Side-chain changes in a minibinder against an archaeal fructose-1,6-bisphosphatase

A phenylalanine, set in a loop near an arginine and a glutamate, marks the binding site on this archaeal fructose-1,6-bisphosphatase. Nearby lies a strand at the target's N-terminus, and further strands present a largely hydrophobic surface bordered by arginines. All structures and effects described here are computed predictions for the interface, and none is measured.

Target sequence: MGTVVGVYDAALPASGRDLVAAGYALYGPITTLVVADDAGVSEEVVDRGNGDDGVSRSVVVDDLTLPDEPTVYGFGGRVPDWPAAFREYAREVEDELKLRYGGSMVGDVNQVVTYGGVFAYPALVDAPEGKLRLSFEANPIAYIIEAMGGASSDGSGSILDVEPEGLHDRVPLYIGNGRLIDRLEAALDDG

Starting binder, 93 residues: RKVVLVFTFEVYVFDDDGDVRLQINIILYIDGDNVDVYVEVKDNNGDDVSVEVDFYKLKSEDVFEFFFDFFSGFDIDESVALFLYDIVSFLLR

Predicted complex (target, then binder):
């Protein structure tokens, strides 16, 4: 369970290029906060303590970057619903990386943030626009990943360059290390 | 003019027919000391989505209390309110 936040310097709907900050909170025994802006990305933890003063926050990482050696992948949707080109890409990736998919978007994205790799909620056969919303979910996630030195994609180019038609537009979301996203875009272009 | 977009609380509420997910979107329109707040609650039940939208007019000084009160109604960790307050307060100066 988690929260995703985007801060736009423009009236909505706006593209992700109008974001000036983004972040997410991942809830658990300890809450993790990841916040990105034009200065970089930081990770903090919130510890609830033993009940005297309650809550404390501490910076764990001041300049968070995506690990160079990707190790995990997590793909949403059902395999029968995946387009053939994406299914073929996924087959290659599962031979190279470890599966980390819990079914919580923020948790699954945080696995990629932590270990490097690729996360996707792809275009589906019956929902070619995907499940995630551009303005509320995809843009903030893409902003964070790109600020960390990774890449984001809607299948053909950076999420942040997608021009919305409406506030609730949906978009396929692919994020991770640049080479994994490049391979994905090439696979989708041929298929 | 800046807009803060707060999105996605995945809350599992089980009913007689299955899982229900709530998604909450909050949009702030900031004009000096005035803050217009739009709140959208989406109830994702399988493929169906229901949406309720509320509108609030606040002063910038009331934004933190609004977030704190609003999220307390969903039994959300206090650290979320602090996180959102830090981002929003930087923008409301």
């Amino acid at each position: 369970m988690g929260t995703v936040v985007g801060v736009y310097d423009a009236a909505l709907p706006a593209s992700g290029r109008d974001l000036v900050a983004a972040g997410y909170a991942l809830y658990g025994p300890i809450t993790t906060l990841v916040v990105a802006d034009d200065a970089g990305v930081s990770e903090e933890v919130v510890d609830r303590g033993n009940g005297d003063d309650g809550v404390s926050r501490s910076v764990v990482v001041d300049d968070l970057t995506l690990p160079d050696e990707p190790t995990v992948y997590g793909f949403g949707g059902r395999v029968p619903d995946w387009p053939a080109a994406f299914r073929e890409y996924a087959r290659e990736v599962e031979d190279e990386l470890k599966l980390r998919y819990g079914g919580s978007m923020v948790g699954d994205v945080n696995q990629v943030v932590t270990y490097g790799g690729v996360f996707a909620y792809p275009a589906l056969v019956d929902a070619p626009e995907g499940k995630l919303r551009l303005s509320f979910e995809a843009n903030p996630i893409a902003y964070i990943i790109e600020a960390m030195g990774g890449a984001s994609s809607d299948g053909s180019g950076s999420i942040l360059d997608v021009e919305p038609e409406g506030l609730h537009d949906r978009v396929p979301l692919y994020i991770g290390n640049g080479r994994l996203i490049d391979r994905l875009e090439a696979a989708l272009d041929d298929g | 003019r800046k807009v803060v977009l707060v999105f996605t609380f995945e809350v599992y509420v089980f009913d007689d027919d299955g899982d229900v997910r709530l998604q909450i979107n909050i949009i702030l329109y900031i004009d000096g000391d005035n803050v217009d707040v739009y709140v959208e609650v989406k109830d994702n039940n399988g493929d169906d989505v229901s949406v309720e939208v509320d509108f609030y007019k606040l002063k910038s000084e009331d934004v933190f209390e609004f977030f704190f009160d609003f999220f307390s109604g969903f039994d959300i960790d206090e650290s979320v309110a602090l996180f959102l307050y830090d981002i929003v307060s930087f923008l409301l100066r």

The binder meets the site mainly through its three strands and second helix. Each trial changes the baseline, meaning the best design so far, and is compared with it.

In trial 1, the p.Val11Leu/p.Ile87Leu variant is predicted to bind more tightly than the starting design. In the binder's first strand, Val11 only grazes target Met1, whereas leucine rests against it. In the second helix, Ile87 skims target Val5 and Val7, whereas leucine settles against target Leu33. Better hydrophobic packing is a plausible cause, though neither change can be credited alone. Both enter the baseline.

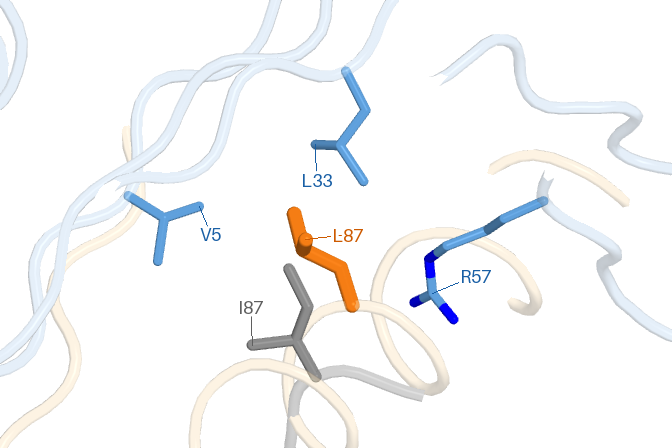
Close-up of p.Ile87Leu with the old binder overlaid on the new pose, showing the old side chain in gray, the new one in orange and target Val5, Leu33 and Arg57 in blue. These views use one predicted model apiece and draw its polar contacts as dashes; the description keeps to bonds found in a majority of the models.

With p.Phe7Ser, in trial 2, the binder likely ranks below the baseline. Phe7, in the first strand, lies against target Val5, while serine merely brushes target Thr3, Val4 and Val5. A small polar group presumably cannot cover this hydrophobic surface as the ring does. The baseline stands.

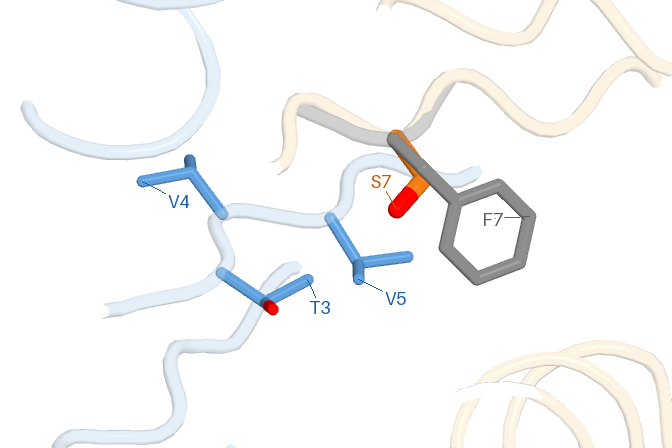
Close-up of p.Phe7Ser with target Thr3, Val4 and Val5.

Incorporating p.Val3Asp in trial 3 is expected to reduce affinity. Val3, in the binder's N-terminal loop, has only glancing contact with target Val7 and Tyr8. Aspartate reaches Val7 but brings its negative charge close to target Asp9. Repulsion may contribute, as may the loss of contact between binder Val4 and target Leu12. The change is discarded.

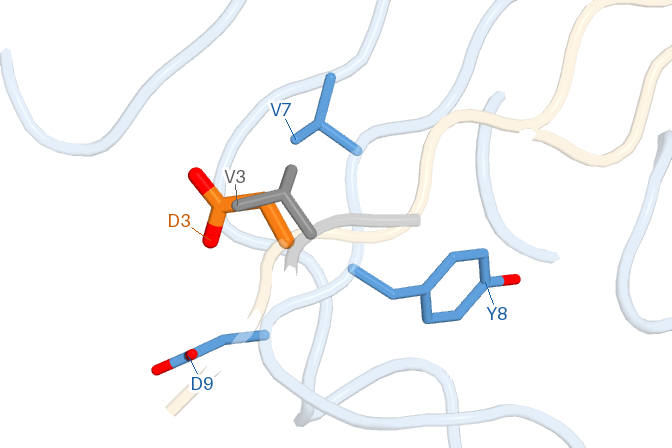
Close-up of p.Val3Asp with target Val7, Tyr8 and Asp9.

The p.Thr8Val/p.Asp86His variant of trial 4 is predicted to bind more weakly than the baseline. Valine keeps the first strand's backbone pairing with target Val4 and touches target Phe136 and Glu137, but it lacks the hydroxyl that bonds Thr8 to the Phe136 backbone. In the second helix, histidine gives up the salt bridge from Asp86 to target Arg57 and finds no stable partner. Either loss could matter, and neither change is kept.

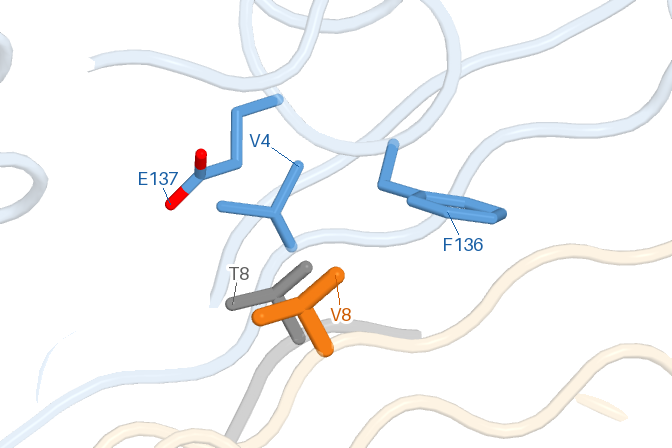
Close-up of p.Thr8Val with target Val4, Phe136 and Glu137.

In trial 5, predicted binding after p.Thr8Val alone is tentatively reduced. Valine again trades the hydrogen bond to target Phe136 for nonpolar contact. The binder also shifts, losing the bonds from its Gln23 to target Glu137 and from its Asn25 to target Arg133. This change is thus sufficient for a setback, which leaves the cost of histidine at position 86 unresolved. Threonine stays.

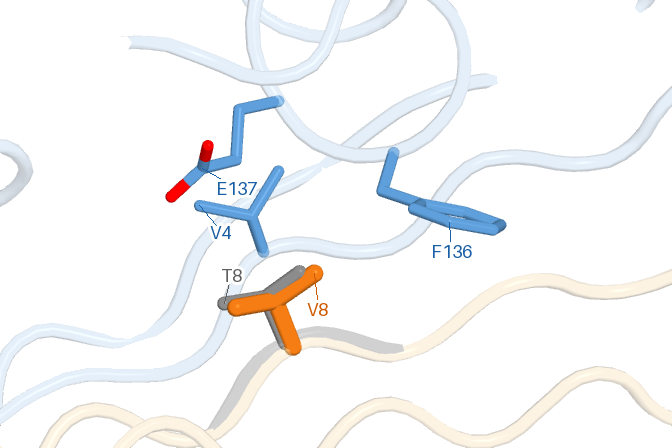
Close-up of p.Thr8Val with target Val4, Phe136 and Glu137.

The modelled complex with p.Phe90Asp, in trial 6, holds together more tightly than the baseline. Phe90, in the second helix, leans on target Val35 and Arg57. Aspartate gives up that packing and forms a salt bridge with Arg57, which also pairs with binder Asp86. A complementary charge appears to suit this edge of the site better than a ring does. The change joins the baseline.

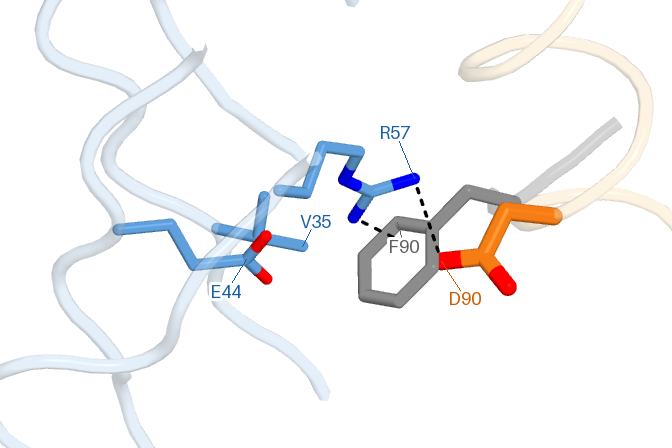
Close-up of p.Phe90Asp with target Val35, Glu44 and Arg57.

In trial 7, p.Thr8Val on the updated baseline is predicted to bind far more weakly. Backbone pairing with target Val4 survives, but the hydrogen bond to target Phe136 goes, as do those from binder Gln23 and Asn25. Since valine and threonine are similar in shape, the hydroxyl probably helps seat the binder against this loop. The change is not adopted.

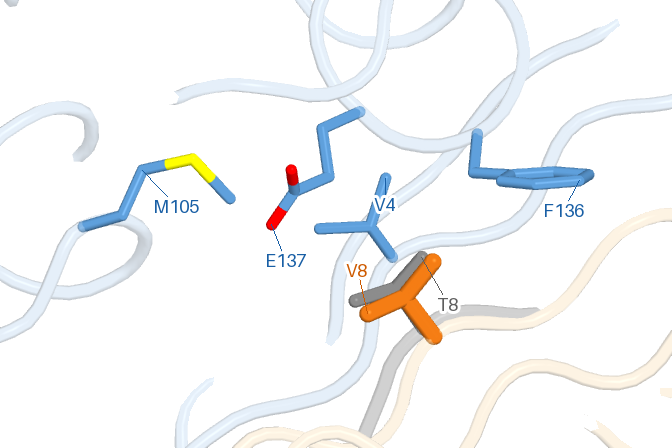
Close-up of p.Thr8Val with target Val4, Met105, Phe136 and Glu137.

With p.Glu10Asp, in trial 8, the binder likely ranks alongside the baseline. Glu10, in the first strand, hydrogen-bonds to target Ser104 and to the backbone of target Met105 and Val106. The shorter aspartate loses these bonds and retains only backbone pairing with target Gly2. New contacts from binder Tyr12 to target Met1, and from binder Tyr38 to target Leu167 and His168, may compensate. Glutamate remains.

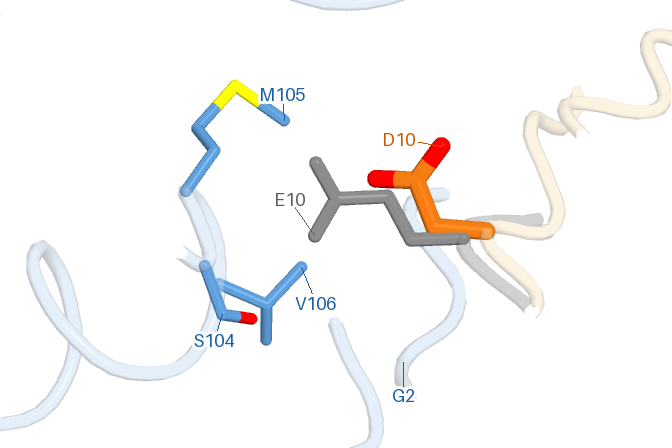
Close-up of p.Glu10Asp with target Gly2, Ser104, Met105 and Val106.

Incorporating p.Val3Tyr in trial 9 is expected to lower affinity. Tyrosine makes firmer contact with target Val7 than valine does, but binder Thr8 loses its bond to target Phe136 and binder Phe83 leaves target Tyr27. Both replacements at this loop position reach Val7 without benefit, suggesting that the contact does not repay disturbances elsewhere. The baseline keeps valine.

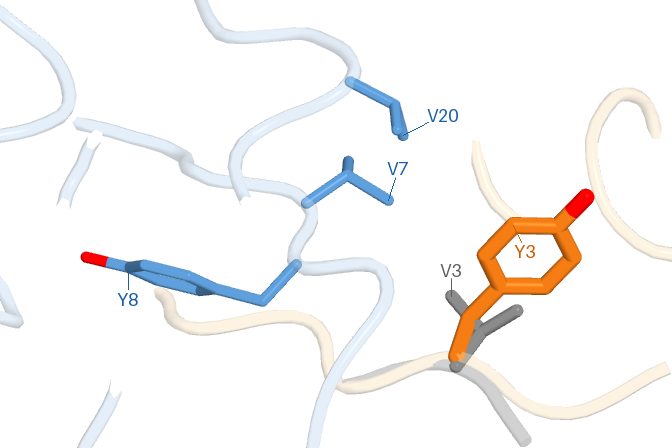
Close-up of p.Val3Tyr with target Val7, Tyr8 and Val20.

The p.Glu40Pro variant of trial 10 is expected to show much weaker binding than the baseline. Glu40, in the third strand, forms a salt bridge with target Arg133, whereas proline only rests against target His168. Proline also lacks an amide hydrogen and fits strands poorly, so lost charge and backbone strain may both contribute. The change is dropped.

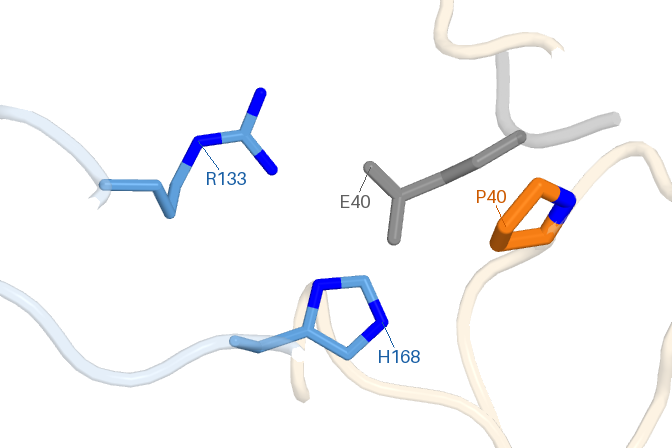
Close-up of p.Glu40Pro with target Arg133 and His168.

In trial 11, computed binding after p.Glu10Gln is, tentatively, much reduced. Glutamine keeps the backbone pairing with target Gly2, but its side chain leaves target Ser104, Met105 and Val106 to bond with target Glu137. Aspartate loses the same contacts without penalty, so their loss is an insufficient explanation. The negative charge shared by glutamate and aspartate may be what matters. The baseline is unchanged.

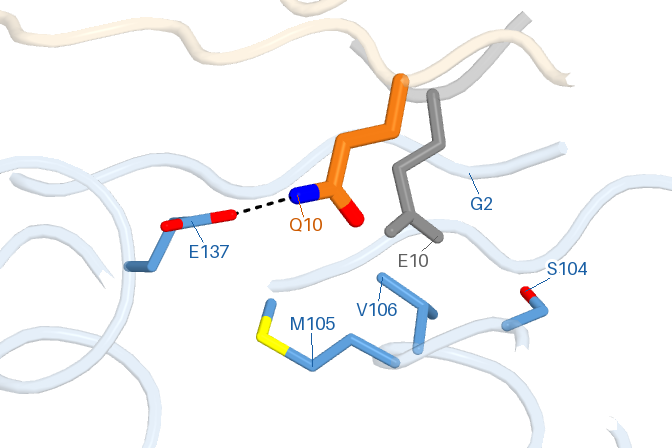
Close-up of p.Glu10Gln with target Gly2, Ser104, Met105, Val106 and Glu137.

The modelled complex with p.Arg1Leu/p.Tyr38Phe, in trial 12, is far less tight than the baseline. Neither residue at the binder's first position makes lasting contact with the target. In the third strand, Tyr38 just reaches target His168, while phenylalanine nestles against His168 and Leu167. These local contacts do not explain the decline, although the first strand loses contacts with target Leu12, Met105 and Glu137. The two effects cannot be separated, and both changes are set aside.

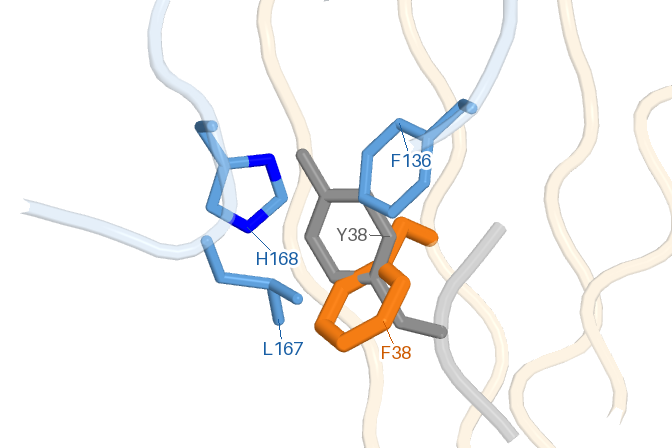
Close-up of p.Tyr38Phe with target Phe136, Leu167 and His168, the old binder overlaid on the new pose.

In trial 13, the p.Val4Asn variant is predicted to bind more tightly than the baseline. Binder Val4, in the first strand, pairs with the backbone of target Tyr8 and touches target Leu12, whereas asparagine hardly meets the target. The strand slides by two residues, so binder Val6 takes over both roles, Thr8 pairs with target Gly6, and Glu10 pairs with target Val4. The gain probably comes from this new register, which asparagine may encourage by being less suited than valine to a strand. The variant becomes the baseline.

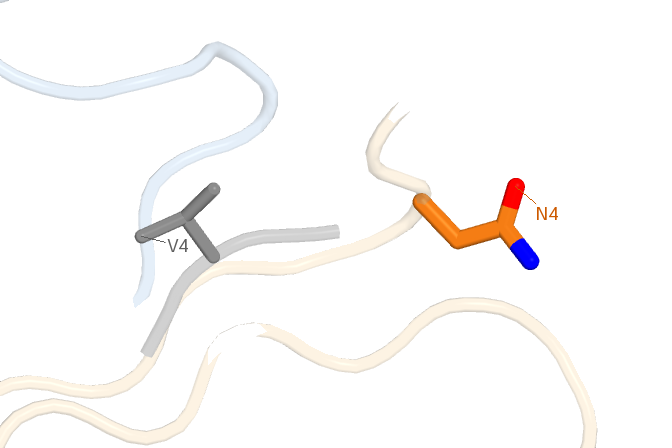
Close-up of p.Val4Asn with the old binder overlaid on the new pose and no target residue near enough to be drawn.

With p.Phe83Thr, in trial 14, the binder likely ranks far below the baseline. Phe83 extends from the second helix into a hydrophobic patch formed by target Ala25, Tyr27, Leu33, Val46 and Val55. Threonine reaches only Val46, and the first strand slips back to its earlier register. The large ring appears to anchor the pose, and it is retained.

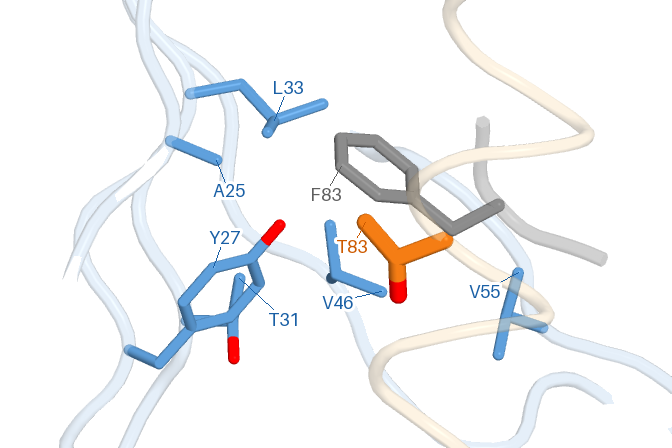
Close-up of p.Phe83Thr with target Ala25, Tyr27, Thr31, Leu33, Val46 and Val55.

Incorporating p.Phe9His in trial 15 is expected to reduce affinity sharply. Phe9, in the first strand, covers target Val5. Histidine instead hydrogen-bonds to target Thr3 and the backbone of target Gly2 and touches target Tyr27, as the strand returns to its earlier register. These polar contacts apparently cannot make up for the lost hydrophobic contact and alignment. Phenylalanine stays.

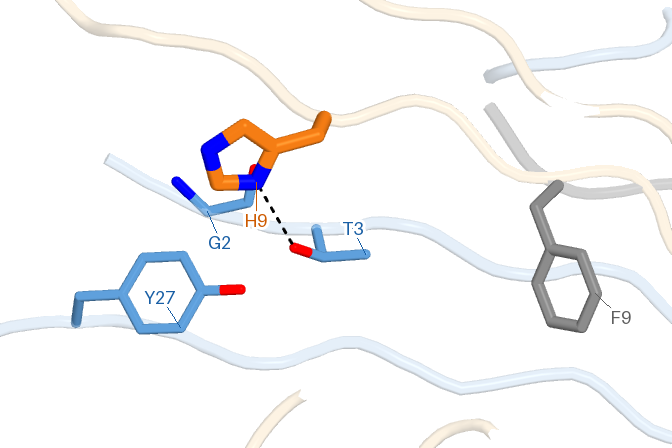
Close-up of p.Phe9His with target Gly2, Thr3 and Tyr27, the old binder overlaid on the new pose.

The p.Thr8Val variant of trial 16 is predicted to bind much more weakly than the baseline. Thr8 now pairs with target Gly6, makes a further hydrogen bond to that backbone, and lies against target Tyr8 and Phe136. Valine still touches Phe136 but reverts to pairing with target Val4. In either register, the hydroxyl seems valuable as a partner for the target's backbone. The baseline stands.

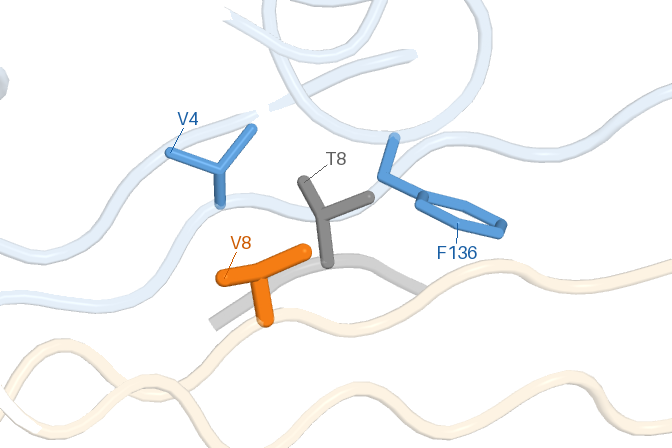
Close-up of p.Thr8Val with target Val4 and Phe136, the old binder overlaid on the new pose.

In trial 17, predicted binding after p.Phe7Leu/p.Leu84Ile is tentatively reduced. Leucine in the first strand keeps the contact that Phe7 now makes with target Val7. In the second helix, isoleucine loses the faint contacts of Leu84 with target Thr3 and Tyr27. A smaller side chain at position 7 would fit the serine result, but these modest differences do not identify a cause. Neither change is carried forward.

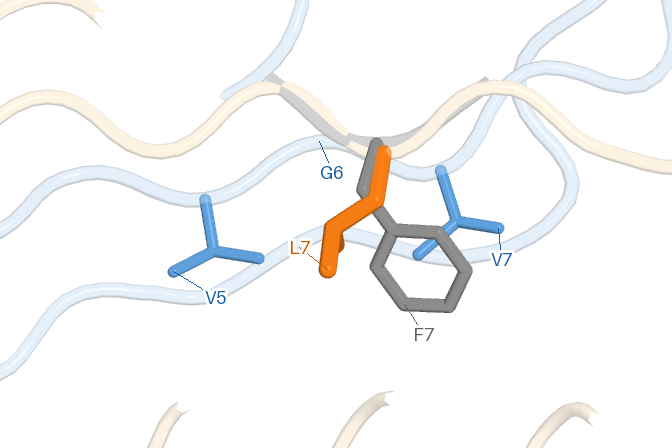
Close-up of p.Phe7Leu with target Val5, Gly6 and Val7.

The best design overall carries p.Val4Asn/p.Val11Leu/p.Ile87Leu/p.Phe90Asp. It is predicted to bind far better than the starting design, with a confidently modelled interface.

Final binder: RKVNLVFTFELYVFDDDGDVRLQINIILYIDGDNVDVYVEVKDNNGDDVSVEVDFYKLKSEDVFEFFFDFFSGFDIDESVALFLYDLVSDLLR

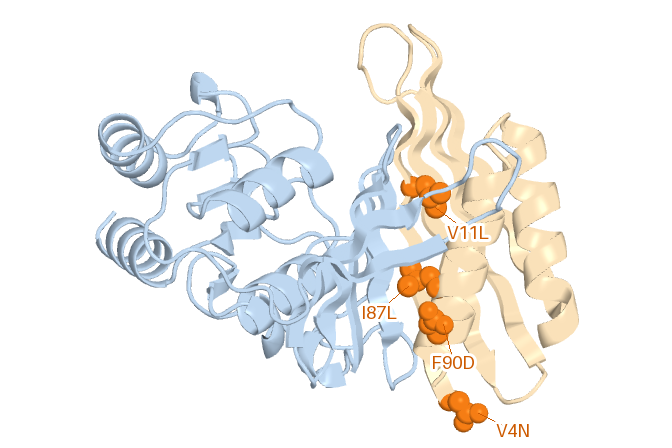
The whole final complex, with the target in pale blue, the binder in pale orange and the side chains that differ from the start as orange spheres.

The predictions favor a binder whose first strand runs along the target's N-terminal strand, with binder positions 6, 8, 10 and 12 paired to target Tyr8, Gly6, Val4 and Gly2. Asparagine at binder position 4 accompanies this register. Position 8 needs threonine's hydroxyl, and positions 7 and 9 do best with phenylalanine over target Val7 and Val5. On the helix, Phe83 fills the patch around target Leu33, while the leucines at binder positions 87 and 11 are supported only as a pair.

Around this hydrophobic center, the predictions favor acidic side chains facing the target's arginines: Glu40 and Glu10 toward Arg133, and Asp86 and Asp90 toward Arg57. Binder Asp77 also pairs with target Arg48, though it is never varied, and position 10 is tested only in the earlier register. The changes to avoid are small or polar replacements for the phenylalanines at positions 7, 9 and 83, valine at 8, glutamine at 10, proline at 40, and aspartate or tyrosine at 3.